# Substitutions in a nanobody modelled against ribosomal-protein-alanine N-acetyltransferase

Target, a bacterial ribosomal-protein-alanine N-acetyltransferase: MGYKLDKDEIKNGYTTEAVKRGIDIIFNDFKLHRIEANIMPKNKPSLKVVEKLGFYNEGIAYKYLKINGKWEDHIHMVLLNDKV

Starting nanobody, numbered sequentially along the chain: QVQLQESGGGLVQAGGSLRLSCAASGRIDDSYIMGWFRKAPGKEREFVAAILYAINTTYYADSVKGRFAFSRDNAKNTVYLQMNSLKPEDTAVYYCVAVHVFLAYRSNNGEYYYWGQGTQVTVSS

Predicted structure:
């Protein structure tokens, strides 16, 4: 229990930083204006990561992707690059 | 250290399709962006498509949106670029790139940008 909780917390911090650095590359090196993350509502860890990084909710795509044989809703989370 | 090998290029008529593959020899995890750039004669190298592994989200240059689709196969440590509705303007050498997001910004010389050798795509009219 404790070992797994510590790994999960470390993984979440690592994931947030990886996304942050990835966004910097995408905006600054690739010069893109917009990043979308399409996240299932039940995927709370991913939602927390992008919310921490300033993504905003643009809506829900109902039955957006088929995952394990089931069409799953996704939340459209968006971050804009005002510098391009 | 990551080594990349592209394949799947070739000659195709306008309107046709090709699928490029890029196999990686090193471990590719959530710390990476995998992407495709292209270089046509007389033009600067330009971004085509990329995936940010940490959130499994793909990005495209405007010139290829709706025609190109990026995907990955983690079991084979491989990414793909499906290119449909090809135009003569898509003629270029296509390069696979892997970027380690944490290390690439610690170095001024681009040492954590890993490039493949390139694969030629030629679209005849």
């Amino acid at each position: 229990m404790g070992y797994k909780l510590d790994k999960d917390e470390i993984k979440n911090g690592y994931t947030t930083e990886a996304v942050k650095r990835g966004i910097d590359i995408i905006f600054n090196d690739f010069k893109l204006h917009r990043i979308e993350a399409n996240i299932m509502p039940k995927n709370k860890p991913s939602l927390k990561v992008v919310e921490k990084l300033g993504f905003y909710n643009e809506g829900i795509a109902y039955k957006y992707l088929k995952i394990n044989g089931k069409w799953e809703d996704h939340i459209h989370m968006v971050l804009l690059n005002d510098k391009v | 250290q990551v080594q990349l090998q592209e394949s799947g290029g070739g000659l195709v008529q306008a309107g046709g399709s090709l699928r490029l593959s890029c196999a990686a020899s090193g471990r590719i995890d959530d710390s990476y962006i995998m992407g495709w750039f292209r270089k046509a004669p007389g033009k600067e190298r330009e971004f085509v498509a990329a995936i940010l592994y940490a959130i499994n989200t793909t990005y495209y240059a405007d010139s290829v949106k709706g025609r190109f689709a990026f995907s990955r196969d983690n079991a084979k440590n491989t990414v793909y670029l499906q290119m449909n509705s090809l135009k003569p303007e898509d003629t270029a050498v296509y390069y696979c790139v892997a970027v380690h997001v944490f290390l690439a910004y610690r170095s001024n010389n681009g040492e954590y940008y890993y490039w493949g050798q390139g694969t030629q795509v030629t679209v005849s009219s």

All structures and outcomes below come from computational prediction, not measurement, and real binding may differ.

## 1. Position 54

With isoleucine in place of Ala54 in CDR2, predicted affinity is essentially unchanged. The alanine only grazes Thr15, Ala18 and Val19 on a target helix, whereas isoleucine packs against Thr15 and Val19. Binder Tyr105 also gains a hydrogen bond to target Asp24. The added contacts bring no evident benefit, and the starting design remains the current lead.

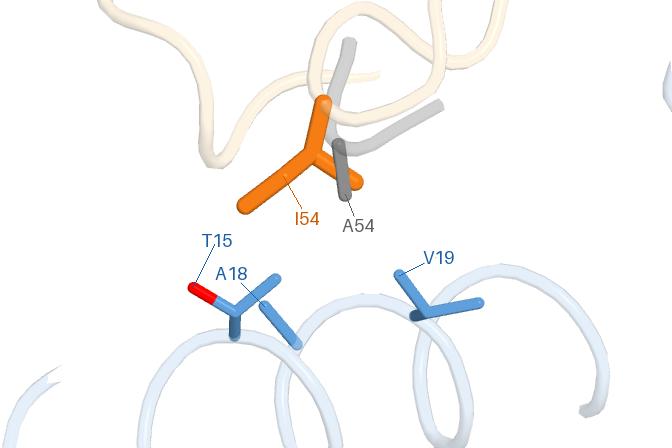
Isoleucine in place of Ala54 near target Thr15, Ala18 and Val19, with the old side chain gray, the new one orange and target residues blue. Here and below, any dashes link polar atoms that lie close in one sampled model; the text follows the consensus of the predictions, so the two can differ.

## 2. Position 50

Tyrosine in place of Ala50 in CDR2 makes predicted affinity rise sharply. Alanine reaches only target Phe30, while tyrosine also packs against Ile26 and Leu32, suggesting that its ring fills a hydrophobic space where the helix gives way to a loop.

Nearby, binder Tyr59 leaves target Ile26 and Ile35 for Glu36, binder Thr57 gains a hydrogen bond to the Glu36 backbone, and binder Val99 meets target Ile25. This variant becomes the current lead.

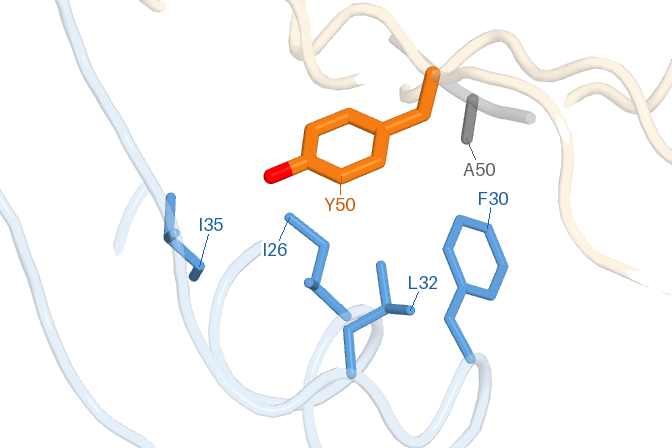
Tyrosine in place of Ala50, with target Ile26, Phe30, Leu32 and Ile35.

## 3. Position 109

Serine in place of Asn109 in CDR3 leaves predicted affinity about level. Neither polar side chain makes a lasting contact with the target, which is consistent with the lack of effect. Asn109 is retained.

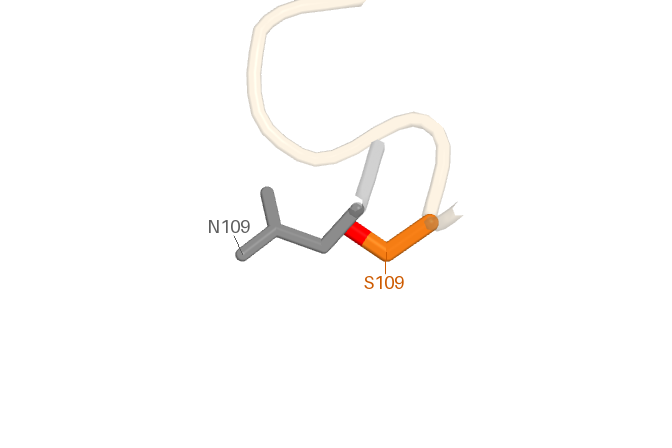
Serine in place of Asn109, with no target residue close enough to draw.

## 4. Position 113

Predicted affinity holds steady with phenylalanine in place of Tyr113 in CDR3. Removing the hydroxyl removes a hydrogen bond to target Asp29, but the ring still rests on that residue and now also meets Ile25. The bond may be worth little, or the new packing may offset its loss. The current lead keeps Tyr113.

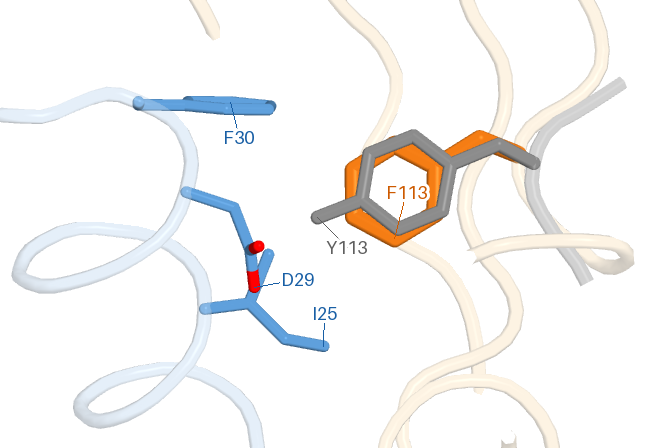
Phenylalanine in place of Tyr113, with target Ile25, Asp29 and Phe30.

## 5. Position 57

With serine in place of Thr57 in CDR2, predicted affinity rises. Both residues hydrogen-bond to the backbone of Glu36 in a target strand, but serine lacks threonine's methyl group and no longer packs against Ala37. Binder Leu52 gains contact with target Ile26, while binder Tyr59 loses contact with Leu32. The smaller side chain may let CDR2 settle more comfortably beside the strand. Ser57 joins Tyr50 in the current lead.

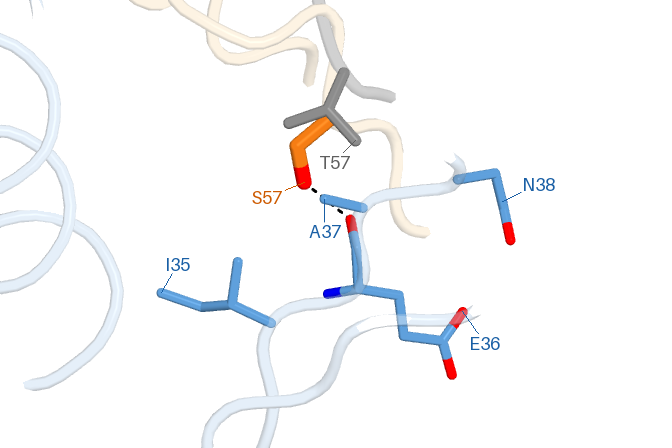
Serine in place of Thr57, with target Ile35, Glu36, Ala37 and Asn38.

## 6. Position 107

Proline in place of Ser107 in CDR3 gives a lower predicted affinity. Neither residue has a steady target contact, although binder Tyr113 loses its packing against target Asp29 and binder Tyr59 regains Leu32. Proline restricts the backbone and lacks an amide hydrogen, so it may act indirectly by reshaping CDR3. Ser107 stays.

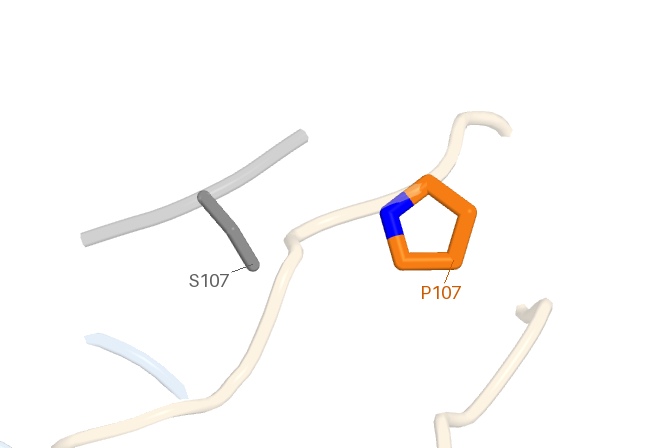
Proline in place of Ser107, with the old binder laid onto the new pose and no target residue close enough to draw.

## 7. Position 50

When the current lead is given alanine in place of Tyr50, predicted affinity falls steeply. The side chain loses target Ile26 and Leu32 and keeps only Phe30. Binder Tyr59 shifts from target Arg34 and Glu36 toward Ile26 and Leu32, binder Phe47 gains Phe30, and binder Val99 loses Ile25. The neighbors apparently cannot make up for the missing ring, so tyrosine matters alongside Ser57 as well and is kept.

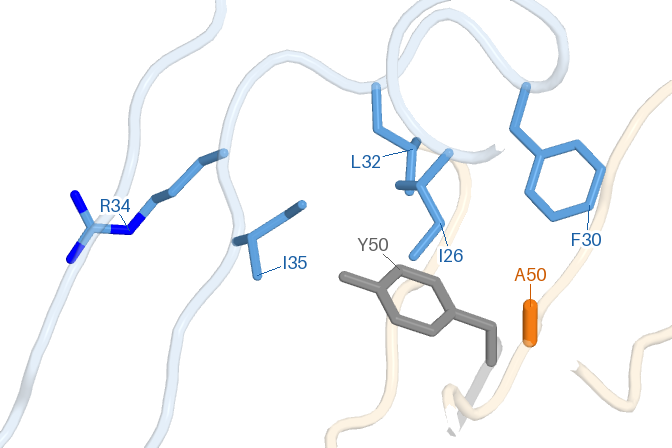
Alanine in place of Tyr50, with target Ile26, Phe30, Leu32, Arg34 and Ile35.

## 8. Position 104

Predicted affinity is lower with leucine in place of Ala104 in CDR3. Alanine lies at the edge of contact with target Ile25, and leucine packs against it. Such a hydrophobic pairing would ordinarily seem favorable, so the contacts do not explain the decline, though the extra bulk may be hard to accommodate. The substitution is not carried forward.

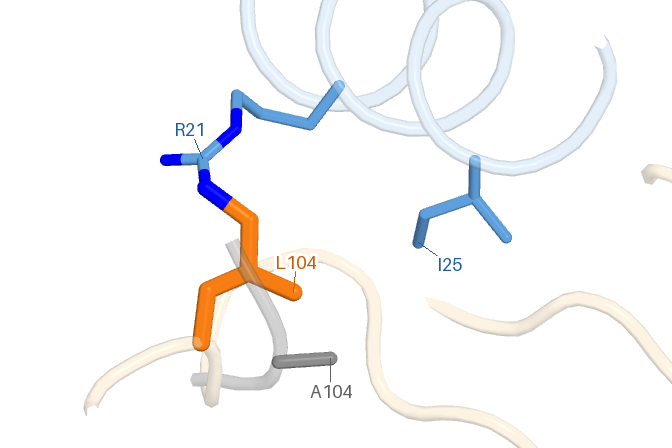
Leucine in place of Ala104, with target Arg21 and Ile25.

## 9. Position 57

Asparagine in place of Ser57 causes predicted affinity to fall. The hydrogen bond to the target Glu36 backbone persists, but binder Leu52 loses target Ile26 and binder Tyr59 regains Leu32, reversing the shifts that accompanied serine. Since threonine and asparagine both form the bond and both fare worse, small size is probably serine's advantage. The current lead is unchanged.

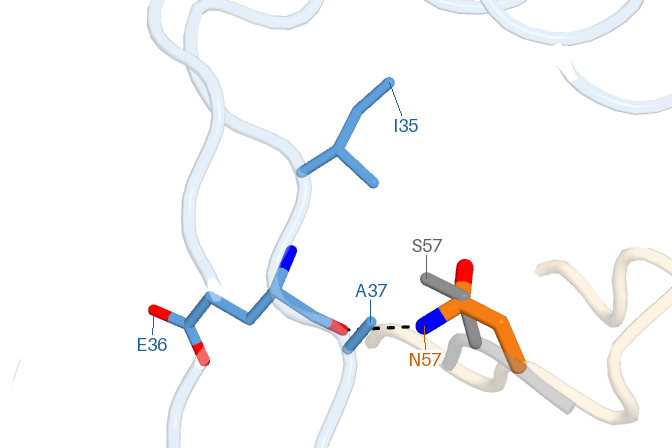
Asparagine in place of Ser57, with target Ile35, Glu36 and Ala37.

## 10. Position 50

With histidine in place of Tyr50, predicted affinity is far lower. The variant cannot be placed reliably on the target, so its contacts cannot be interpreted. Histidine's smaller, more polar ring is plausibly a poor match for the hydrophobic patch of target Ile26, Phe30 and Leu32 that tyrosine covers. Tyr50 is retained.

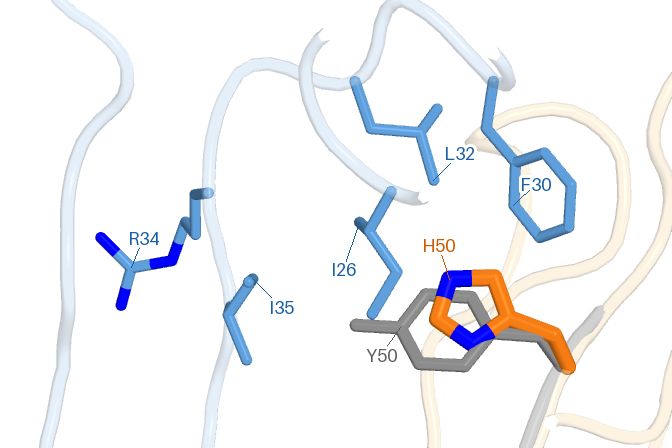
Histidine in place of Tyr50, with the variant laid onto the earlier design's pose beside target Ile26, Phe30, Leu32, Arg34 and Ile35.

## 11. Position 50

For isoleucine in place of Tyr50, predicted affinity falls by a wide margin. Isoleucine still touches target Ile26, Phe30 and Leu32, but the surrounding packing changes. Binder Val99 loses target Ile25, binder Tyr113 no longer rests on Asp29, and binder Tyr59 trades Arg34 for Leu32.

Hydrophobicity alone therefore seems insufficient. Taken with alanine and histidine, this result suggests that the site needs a large, flat, mostly nonpolar side chain. The current lead keeps its tyrosine.

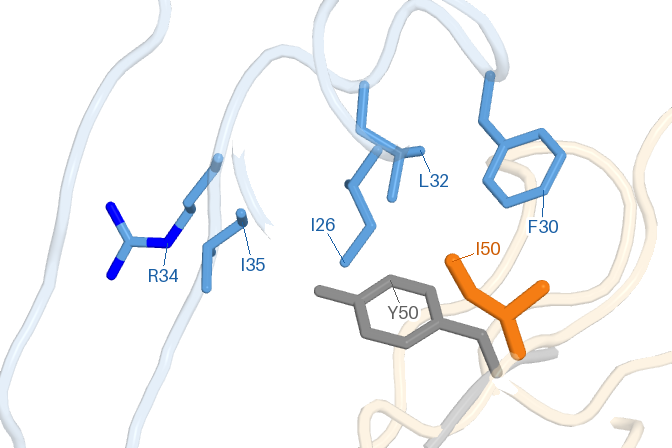
Isoleucine in place of Tyr50, with target Ile26, Phe30, Leu32, Arg34 and Ile35.

## 12. Position 112

Glycine in place of Tyr112 in CDR3 yields a higher predicted affinity. Neither residue contacts the target consistently, and the change at the interface is that Phe47, in the binder framework, gains packing against target Phe30. Removing a bulky ring or freeing the backbone may help CDR3 adjust, but the contacts do not establish a mechanism. The current lead now carries Tyr50, Ser57 and Gly112.

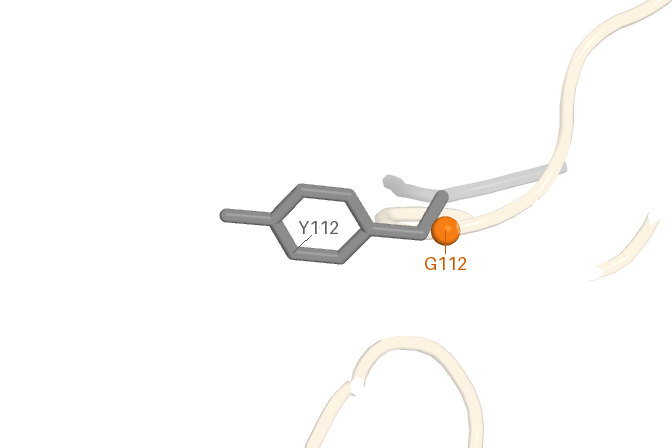
Glycine in place of Tyr112, with no target residue close enough to draw.

## 13. Position 31

Predicted affinity falls markedly with leucine in place of Ser31 in CDR1. Serine hydrogen-bonds to target Tyr14, whereas the leucine variant has no dependable modelled binding position. Leucine both removes the hydroxyl and adds bulk next to the helix, and this variant alone cannot separate those effects. Ser31 stays.

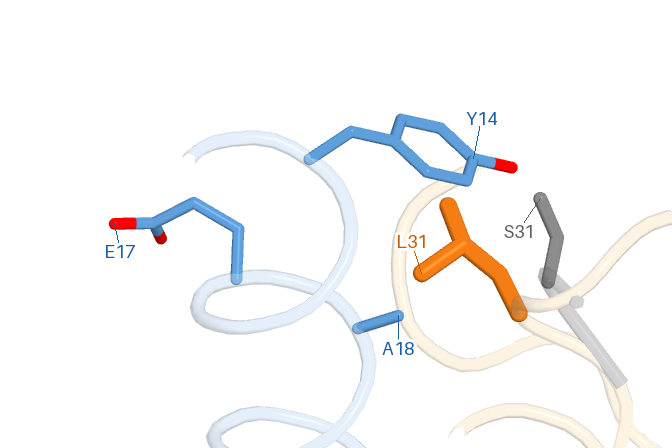
Leucine in place of Ser31, with the variant laid onto the earlier design's pose beside target Tyr14, Glu17 and Ala18.

## 14. Position 31

Glycine in place of Ser31 has no appreciable effect on predicted affinity. Glycine only brushes target Tyr14 and Ala18, and the serine hydrogen bond is gone, but the binder's own Asp29 now bonds to Tyr14. The hydroxyl thus appears replaceable, which points to bulk as the likelier problem with leucine. The current lead retains serine.

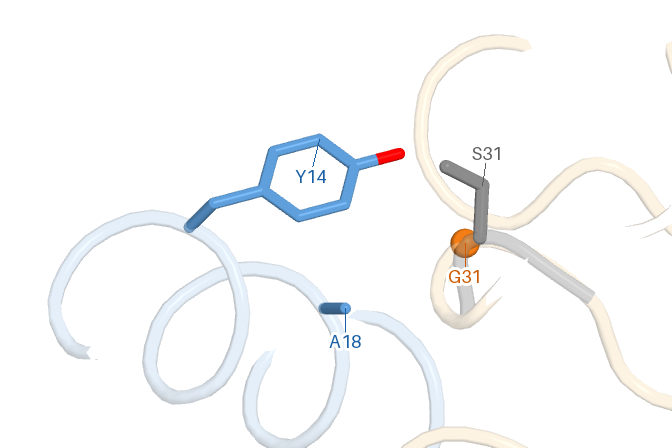
Glycine in place of Ser31, with target Tyr14 and Ala18.

## 15. Position 52

With lysine in place of Leu52 in CDR2, predicted affinity is much lower, and the arrangement of the complex becomes uncertain. In the current lead, leucine makes only light contact with target Val19, Gly22 and Ile26. That surface is nonpolar, so the likely cost is bringing a long, charged side chain against it without a partner for the charge. Leu52 is kept.

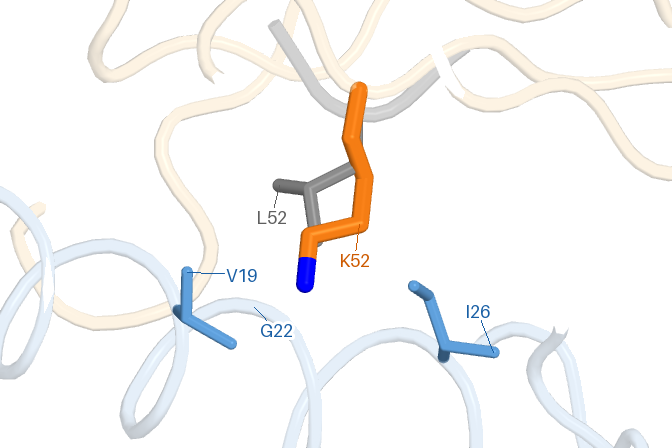
Lysine in place of Leu52, with the variant laid onto the earlier design's pose beside target Val19, Gly22 and Ile26.

## 16. Position 102

Isoleucine in place of Phe102 in CDR3 leaves predicted affinity much as it was. Phenylalanine lies across target Tyr14, Glu17, Ala18 and Arg21, while isoleucine keeps only Glu17 and Arg21. Binder Tyr105 gains a hydrogen bond to Arg21, which may compensate. An aromatic ring seems optional here, and the current lead is unchanged.

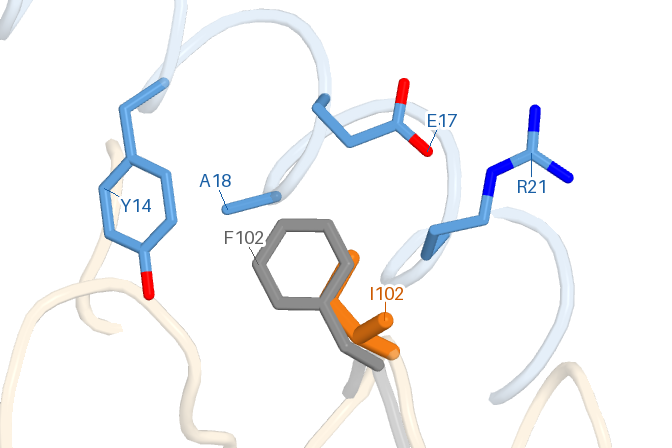
Isoleucine in place of Phe102, with target Tyr14, Glu17, Ala18 and Arg21.

## Final design and what the predictions favor

The best design carries tyrosine in place of Ala50, serine in place of Thr57 and glycine in place of Tyr112. Its predicted affinity is far higher than that of the starting nanobody, and its interface is modelled with confidence.

Final sequence: QVQLQESGGGLVQAGGSLRLSCAASGRIDDSYIMGWFRKAPGKEREFVAYILYAINSTYYADSVKGRFAFSRDNAKNTVYLQMNSLKPEDTAVYYCVAVHVFLAYRSNNGEGYYWGQGTQVTVSS

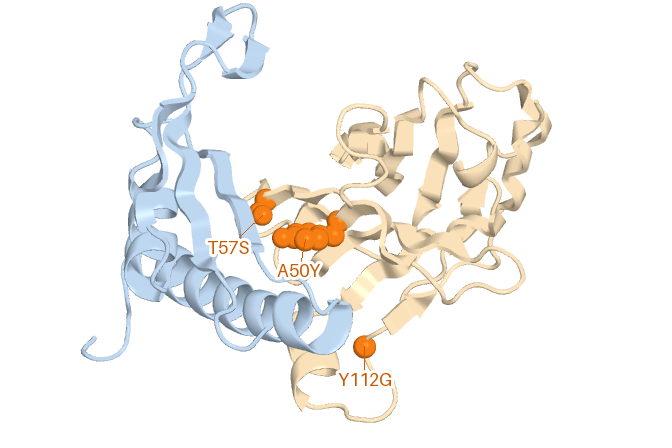
The whole final complex, with the target pale blue, the binder pale orange and the side chains that differ from the start shown as orange spheres.

The predictions favor close hydrophobic coverage of target Ile25, Ile26, Phe30 and Leu32. Binder Tyr50 is central, supported by Ile33, Phe37, Phe47 and Val99, and neither alanine, histidine nor isoleucine can stand in for it. Along the helix, binder Ile55, Val101, Phe102 and Tyr105 extend the packing, with isoleucine tolerated at 102. Beside the strand, the preference is for a small serine at 57 that bonds to the target Glu36 backbone, with binder Tyr59 lying against Arg34 and Glu36.

Small residues are also favored at binder positions 31 and 104, as is glycine over tyrosine at 112, while the hydroxyls at 31 and 113 each appear dispensable. The predictions argue against leucine at 31 or 104, lysine facing the nonpolar helix surface at 52, and proline at 107. Extra contact alone, as at 54 and 104, does not raise predicted affinity.